The chemical problem at this site was how to cover a patch of aromatic and small hydrophobic side chains without stranding the polar groups scattered among them. The target was a Mov34/MPN/PAD-1 family protein from Alicyclobacillus acidiphilus, and the binder was a 92-residue minibinder. Every structure and change in binding below came from computation, not measurement.

Target sequence: MTLWNESRSVYPAALLAALVDHAIAAWPNECVGLVVSRGDRAWAIPLPAAASPTQVWALEDWLISTLYSLEDAGIPILAAYHSHPGGLAAPSEADVHFAATARDHILLVKTNGTFIPKVFTWTADLK

Starting binder: MKSVEKIVIKQEGDNVKILFISGDKTAVITLPVSEVKKLNKEMIEKALEENGFSVEDYKKFQESQMEKSENGEFDVEVDGVPVAIPYLPFLN

Backbone model:
């Protein structure tokens, strides 16, 4: 049983470029954030975090406050994202906790001096 | 007292830093990566007060950033990147 599948969801190129910019700015550490939408617009919310090149932990009080504010504003979360500076091209078992935030996940994979976004859908429940 | 005009959050080495800025004045919280879960409301309030920043205006700062987030300027940076919707821990 796999914990995730590749997603068929399509995200705007400008949005994906913004995620790549965050991954580059955070290098050599992992980065983390949210993708949200309102109307026909989608955008990134970088999250403050403690990180290493192999792990990332969003600052919990900031994440919780962000989630409440998005809910109050009626702004749905389309995906969470984070980066793999070591180039691992798939989520790890430890990454399954992102399923509680959104069913889609965008992984920024270090490739040839930049990051390539890959989109996954979690098979676990979002609780 | 000063009103927070900008917030910068970044990791430098093994530390996470949160900077609250008004002009050339700064209040700073520095936490080792291993201790970031210790960040709490009292720590933020203390850092602001000790550096002459208004805690009362901090909540108003967050509300103003919410309005700016749709199409506007953002006065919060994370890892050197402007935040589209900067959501801050609430102080109540």
């Amino acid at each position: 049983m796999t914990l995730w599948n590749e997603s068929r969801s399509v995200y705007p190129a400008a949005l994906l470029a913004a995620l790549v910019d965050h991954a580059i700015a955070a290098w050599p550490n992992e980065c983390v954030g949210l993708v949200v939408s309102r109307g026909d617009r989608a955008w990134a919310i970088p999250l403050p975090a403690a990180a290493s090149p192999t792990q990332v932990w969003a600052l919990e009080d900031w994440l919780i406050s962000t989630l409440y504010s998005l809910e109050d504003a009626g702004i749905p979360i389309l995906a969470a994202y984070h980066s793999h500076p070591g180039g691992l091209a798939a989520p790890s078992e430890a990454d399954v906790h992102f399923a509680a935030t959104a069913r889609d996940h965008i992984l920024l994979v270090k490739t040839n001096g930049t990051f390539i976004p890959k989109v996954f859908t979690w098979t676990a429940d979002l609780k | 007292m000063k009103s927070v005009e900008k917030i910068v959050i970044k990791q430098e080495g093994d530390n996470v830093k949160i900077l609250f800025i008004s002009g050339d004045k700064t209040a700073v919280i520095t936490l080792p990566v291993s201790e970031v879960k210790k960040l709490n409301k009292e720590m933020i309030e203390k850092a602001l007060e000790e550096n002459g920043f208004s805690v009362e205006d901090y909540k108003k700062f967050q509300e103003s950033q919410m309005e700016k987030s749709e199409n506007g300027e953002f006065d919060v940076e994370v890892d050197g990147v402007p935040v589209a919707i900067p959501y801050l821990p609430f102080l109540n």

The starting binder lay across the target's Pro46, Pro48, Ala50 and Trp62, with hydrogen bonds from its Gln11 to the target's Ala51 backbone and from its Asp79 to the target's His22. A script chose the mutations, always on the binder and always applied to the best design so far.

Round 1 changed isoleucine 9 to leucine and leucine 39 to histidine, and predicted affinity decreased as a result. Ile9, on the first strand, had packed against the target's Pro48 and Trp62, while loop residue Leu39 grazed its Asp61 and Trp62. The variant had no reliable pose. Altered branching or added polarity may have spoiled the fit around the tryptophan.

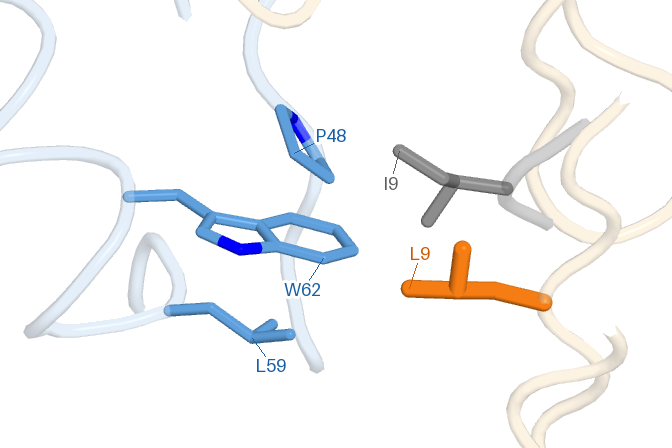
Isoleucine 9 to leucine by the target's Pro48, Leu59 and Trp62, with the old side chain gray, the new one orange and target residues blue. Each close-up shows one of several predicted models, with close polar atoms joined by dashes; the text counts only contacts that most of the models share.

Round 2, asparagine 40 to methionine with glutamate 70 to tyrosine, was predicted to be detrimental to binding. Loop position 40 made no lasting contact either way. On the second helix, Glu70 gave up a salt bridge to the target's Arg38, and the tyrosine leaned on its Trp43 instead. That trade may have been poor, and the binder's Asp79 also stopped packing on the target's His22.

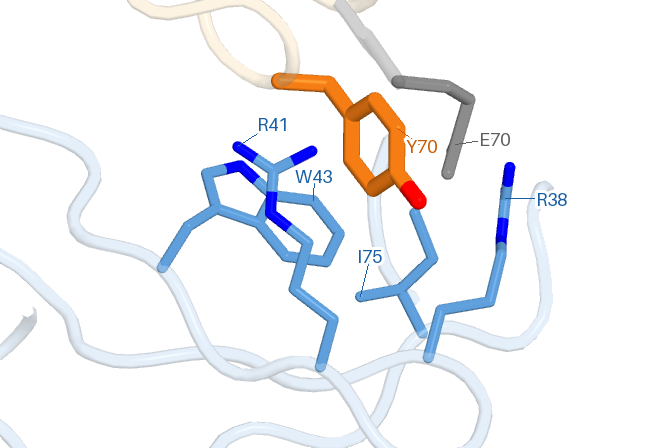
Glutamate 70 to tyrosine near the target's Arg38, Arg41 and Trp43.

In round 3, given valine 83 to serine and tyrosine 87 to leucine, predicted binding stayed about level. In the binder's C-terminal loop, serine packed on the target's Pro46 as valine had, while leucine only brushed its Ser65 and Ser69, the latter formerly covered by the tyrosine. Neither original side chain seemed essential, but the starting design stayed in place.

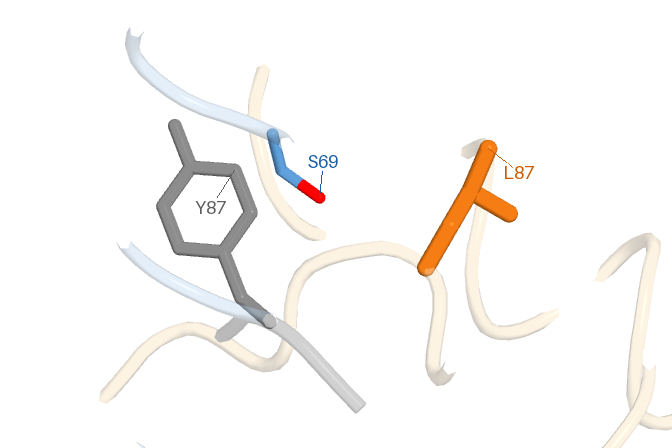
Tyrosine 87 to leucine by the target's Ser69, with the old binder laid onto the new pose.

Round 4's variant, valine 33 to glutamate with valine 83 to isoleucine, bound far less favorably in simulation than the best design so far. These loop valines had rested on the target's Ala50 and Pro46, respectively, and no dependable pose remained. Pressing a carboxylate against alanine's methyl group was a plausible cost, though the isoleucine could have contributed.

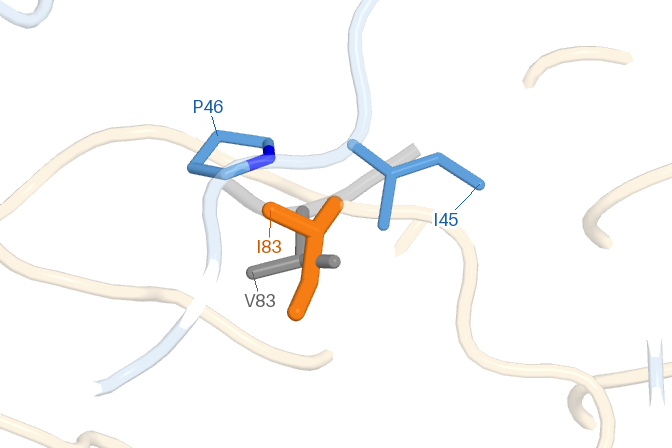
Valine 83 to isoleucine by the target's Ile45 and Pro46.

Round 5 took methionine 66 to phenylalanine and glutamate 70 to lysine, and computed affinity fell. Both sat on the second helix, where Met66 had skimmed the target's Ser69 and Ala73. The new pose was uncertain, but lysine would be expected to repel the target's Arg38, which glutamate had paired with.

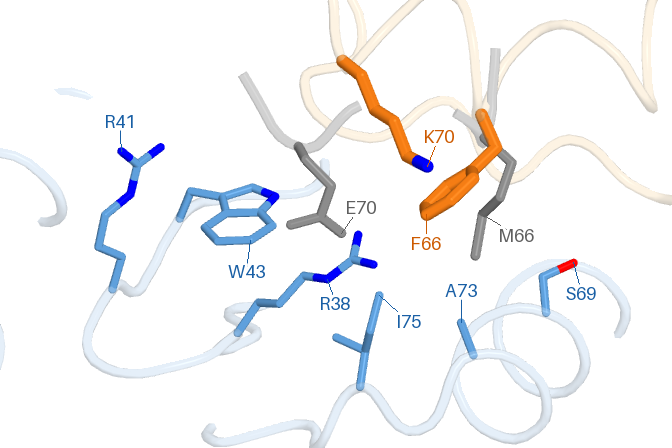
Methionine 66 to phenylalanine and glutamate 70 to lysine near the target's Arg38, Trp43, Ser69 and Ala73.

In round 6, isoleucine 9 to threonine with proline 89 to isoleucine hurt modelled binding. Both original residues had touched the target's Trp62, with Pro89, in the C-terminal loop, also on its Asp61. The variant could not be placed with confidence. Threonine offered less hydrophobic surface, and losing proline may have loosened the loop.

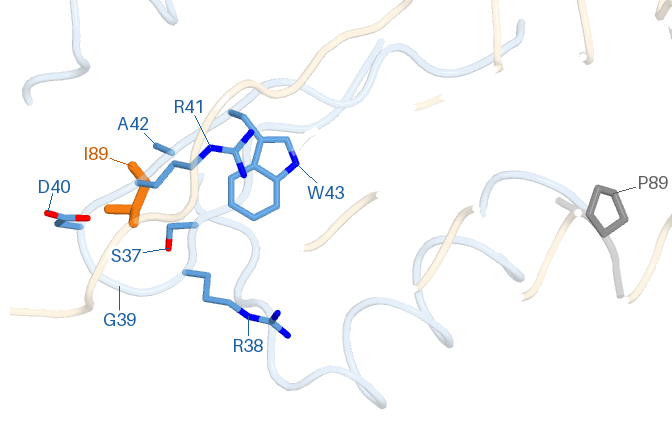
Proline 89 to isoleucine, laid onto the earlier pose, with the target's Arg38, Arg41 and Trp43.

With threonine 30 to serine and proline 89 to phenylalanine in round 7, predicted binding dropped, and again no clear pose emerged. Thr30, on the third strand, had no stable target contact, so suspicion fell on losing the proline beside the target's Asp61 and Trp62. An effect on the strand remained possible.

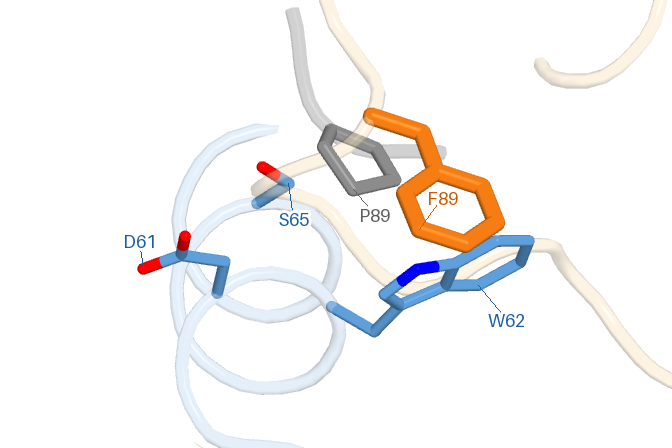
Proline 89 to phenylalanine, laid onto the earlier pose, by the target's Asp61, Trp62 and Ser65.

Round 8's variant, valine 83 to tyrosine with tyrosine 87 to lysine, was modelled to bind more favorably than the best design so far. Where valine had touched the target's Pro46, Tyr83 packed on its Ile45 and Trp62 and hydrogen-bonded to its Trp62 and Thr66. A ring tipped with a hydroxyl plausibly suited this mixed surface. Position 87 exchanged packing on the target's Ser69 for a backbone hydrogen bond to it, and the binder's Ala84 and Phe90 gained contacts with the target's Trp43 and Trp62, respectively. Both mutations were carried forward.

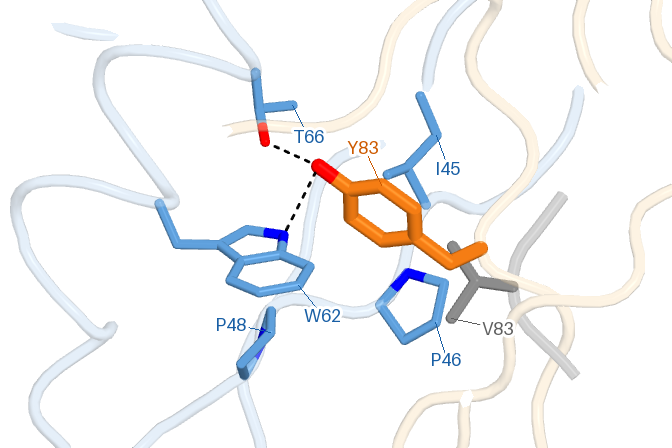
Valine 83 to tyrosine among the target's Ile45, Pro46, Trp62 and Thr66.

Round 9 changed valine 16 to leucine and isoleucine 85 to lysine, which lowered predicted affinity. On the second strand, leucine kept valine's contact with the target's Ala50. In the loop, however, Lys85 lost isoleucine's packing on the target's Ile45 and Thr66, and the binder docked differently. A charge probably suited that spot poorly.

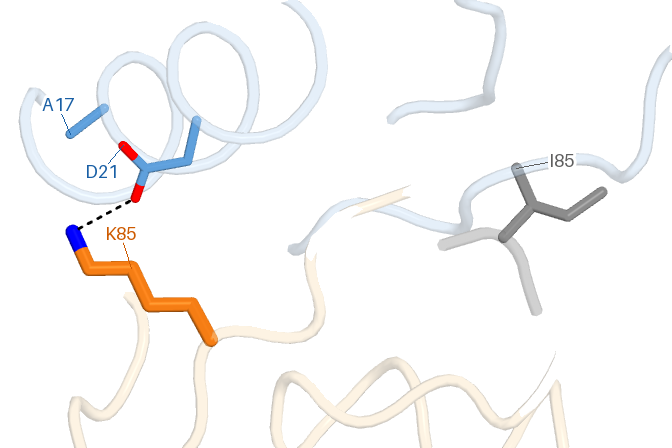
Isoleucine 85 to lysine near the target's Ala17 and Asp21, with the old binder laid onto the new pose.

Round 10, tyrosine 83 to serine with leucine 91 to asparagine, was beneficial for predicted binding. Ser83 gave up the tyrosine's contacts but packed on the target's Pro46 and hydrogen-bonded to its backbone. Asn91, near the C-terminus, grazed the target's Asp61, where leucine had held no steady contact. The pose shifted, bringing the binder's Met66 onto the target's Ser69 and Leu70, and the binder's Ser69 into a hydrogen bond with the target's Trp43. Since Ser83 had brought no gain in round 3, the new surroundings or Asn91 may have mattered. Both mutations were kept.

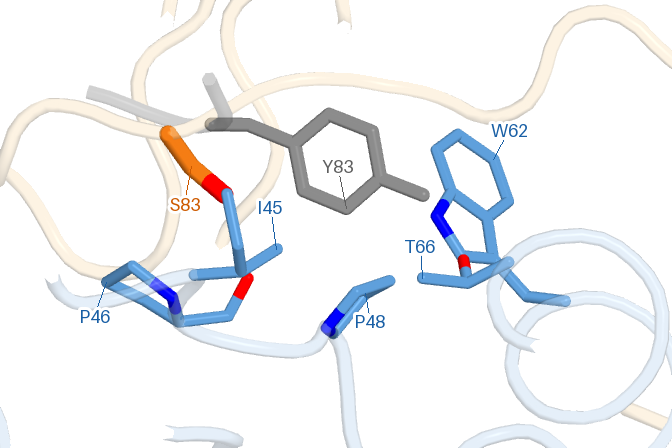
Tyrosine 83 to serine among the target's Ile45, Pro46, Trp62 and Thr66.

Given valine 78 to alanine and valine 81 to serine in round 11, computed binding dropped sharply. Val78, on the fourth strand, had covered the target's Pro46, Leu47 and Pro48, and loop residue Val81 its His22 and Pro46. In a different pose, alanine made no lasting contact and serine only skimmed the target's Ala25. The smaller side chains probably removed too much hydrophobic surface.

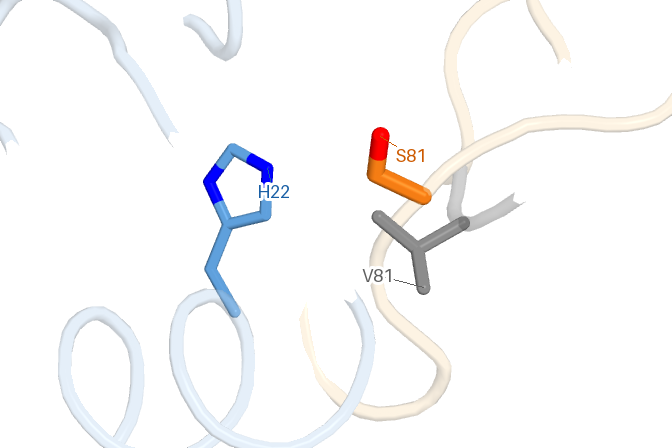
Valine 81 to serine near the target's His22, with the old binder laid onto the new pose.

In round 12, the variant with serine 83 to arginine and proline 86 to aspartate bound far less favorably in simulation. Ser83 had fitted against the target's Pro46, and Pro86, in the same loop, against its Trp62, Ser65 and Thr66. No trustworthy pose was found, perhaps because two charges were costly to bury on this uncharged stretch.

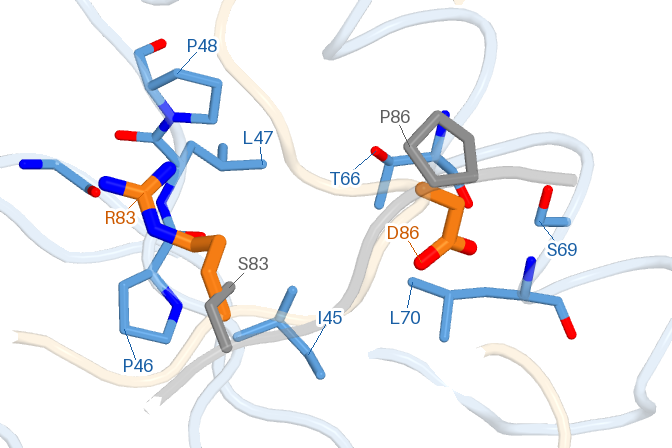
Serine 83 to arginine and proline 86 to aspartate, laid onto the earlier pose, near the target's Ile45, Pro46 and Thr66.

Round 13 brought valine 33 to methionine and lysine 87 to asparagine, and predicted affinity decreased greatly. Met33 kept the target's Ala50 and added its Ala51. Lys87 had by then formed a salt bridge to the target's Asp72, which neutral asparagine could not replace, and Asn87 lay against the target's Arg41 instead. The shifted pose also took the binder's Val78 off the target's Pro46 and Leu47. Either loss could have mattered.

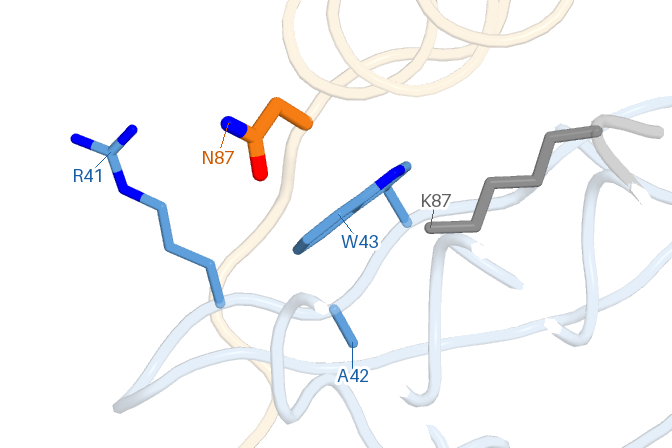
Lysine 87 to asparagine near the target's Arg41, Ala42 and Trp43, with the old binder laid onto the new pose.

Round 14, glutamate 67 to lysine with serine 69 to methionine, was computed to be detrimental. On the binder's second helix, position 67 made no stable contact before or after. Met69 still packed on the target's Trp43 but lost serine's hydrogen bond, a possible cause of the decline.

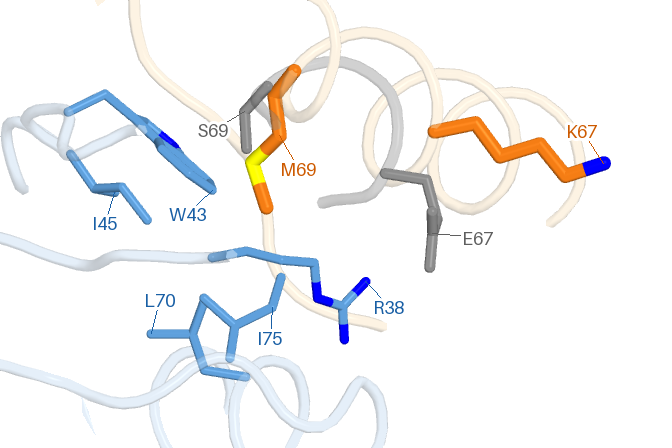
Glutamate 67 to lysine and serine 69 to methionine near the target's Arg38, Trp43 and Ile45.

With serine 83 to tyrosine and alanine 84 to proline in round 15, predicted binding rose. Tyr83 left serine's place at the target's Pro46 to pack on its Ile45 and Trp62 and hydrogen-bond to its Thr66. Pro84 packed on the target's Ile45, which alanine had only brushed. As the pose shifted, the binder's Val16 and Ile85 regained contacts, while its Met66 and Ser69 lost those from round 10. Proline may have braced the loop for tyrosine, though the design also differed from round 8's in carrying Asn91. Both mutations were carried forward.

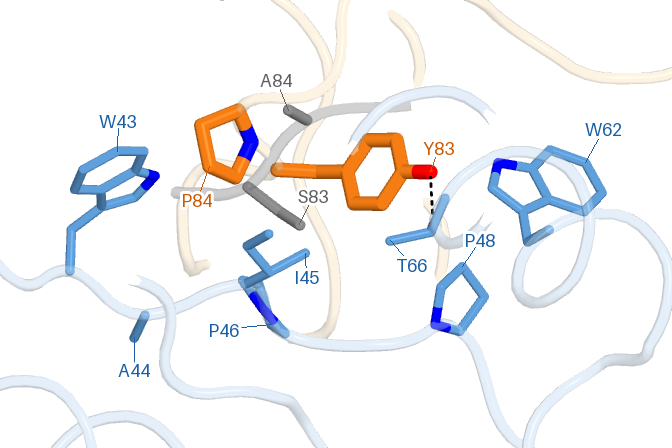
Serine 83 to tyrosine and alanine 84 to proline by the target's Ile45, Pro46, Trp62 and Thr66.

Round 16's variant, valine 16 to tryptophan with aspartate 79 to serine, was modelled to bind far less favorably. Trp16 spread from the target's Ala50 onto its Ala51, while loop position 79 swapped a hydrogen bond to the target's His22 for one to its Asn29. The binder sat differently, suggesting excess bulk, a lost polar anchor, or both.

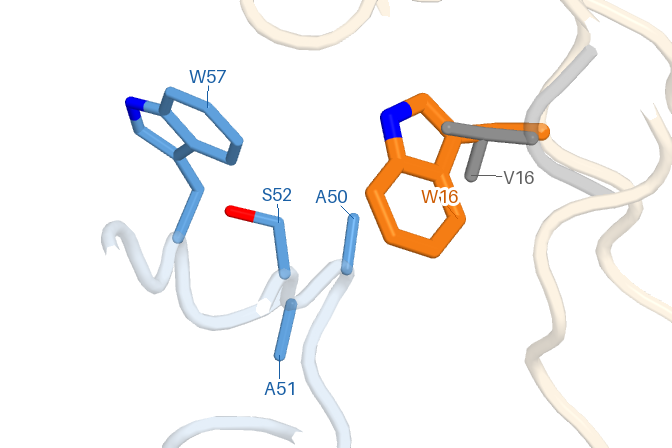
Valine 16 to tryptophan near the target's Ala50, Ala51 and Trp57, with the old binder laid onto the new pose.

Round 17 changed valine 33 to alanine and phenylalanine 90 to histidine, and predicted affinity fell steeply. Ala33 lost the target's Ala50. Phe90 had packed on the target's Asp61 and Trp62, but in a new pose His90 merely grazed its Arg41 to Trp43 stretch. Both spots had given up hydrophobic surface, the likely cost.

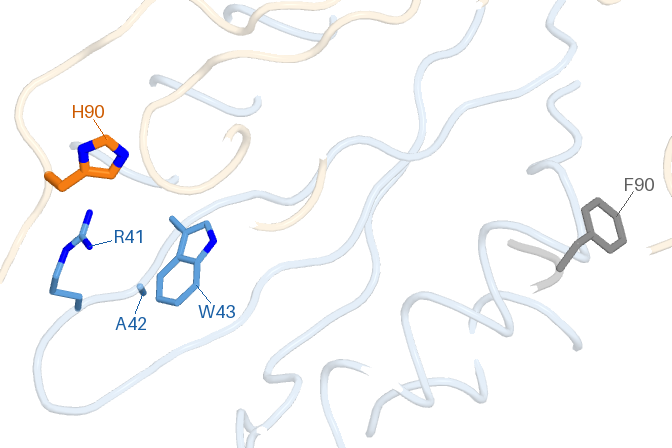
Phenylalanine 90 to histidine near the target's Arg41, Ala42 and Trp43, with the old binder laid onto the new pose.

In round 18, tyrosine 58 to serine with proline 89 to valine was strongly detrimental to predicted binding. Tyr58, on the second helix, had no regular target contact but may have supported the fold. Pro89 had lain against the target's Asp61, Trp62 and Ser65. As with the other replacements of this proline, no convincing pose remained.

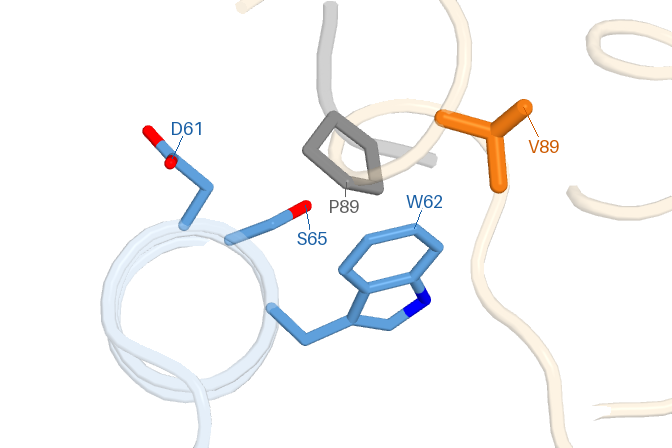
Proline 89 to valine, laid onto the earlier pose, by the target's Asp61, Trp62 and Ser65.

Given valine 78 to threonine and tyrosine 83 to asparagine in round 19, modelled binding dropped sharply. In a different pose, Thr78 left the target's Pro46 to Pro48 stretch and just reached its Ala49, while Asn83 abandoned the target's Ile45, Trp62 and Thr66 to hydrogen-bond to its His22. Threonine is close to valine in shape, so its polarity may have added to the cost of losing the ring.

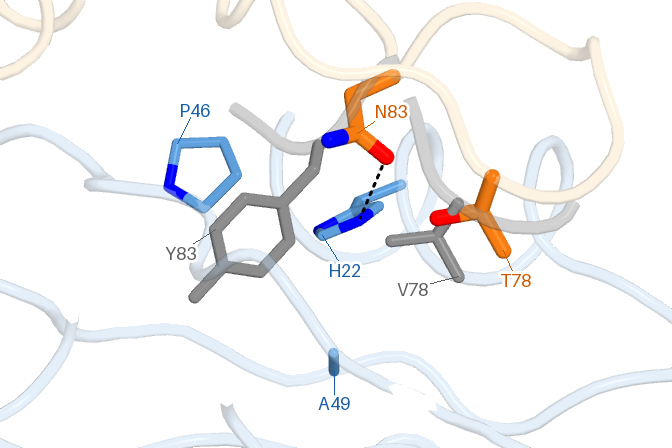
Valine 78 to threonine and tyrosine 83 to asparagine near the target's His22, Pro46 and Ala49, with the old binder laid onto the new pose.

The best design overall was round 15's, carrying Tyr83, Pro84, Lys87 and Asn91. Its interface was modelled with confidence, and it was predicted to bind far better than the start.

Final binder: MKSVEKIVIKQEGDNVKILFISGDKTAVITLPVSEVKKLNKEMIEKALEENGFSVEDYKKFQESQMEKSENGEFDVEVDGVPYPIPKLPFNN

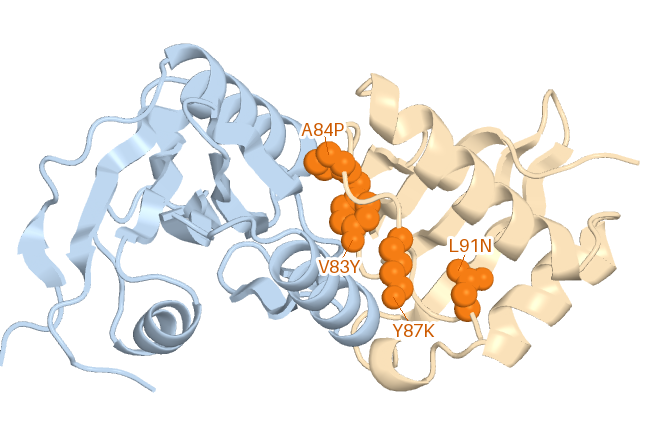
The final complex, with the target pale blue, the binder pale orange and side chains that differ from the start as orange spheres.

Mutations always came in pairs, so any one position's role remained an inference. The predictions favored medium-sized hydrophobic side chains on the binder: Val78 and Val81 around the target's Pro46, Val16, Val33 and Val36 around its Ala50, and Ile9 against its Pro48 and Trp62. The binder's Ile18, Pro89 and Phe90 also covered that tryptophan, while its Gln11 and Asp79 supplied hydrogen bonds to the target's Ala51 backbone and His22. Over the target's Ile45, Trp62 and Thr66, the favored binder loop was Tyr83, Pro84 and Ile85, although Ser83 served in a shifted pose. The predictions argued against putting charges on these hydrophobic patches, shrinking or polarizing their partners, enlarging the valines facing the target's Ala50, and replacing the binder's Pro89.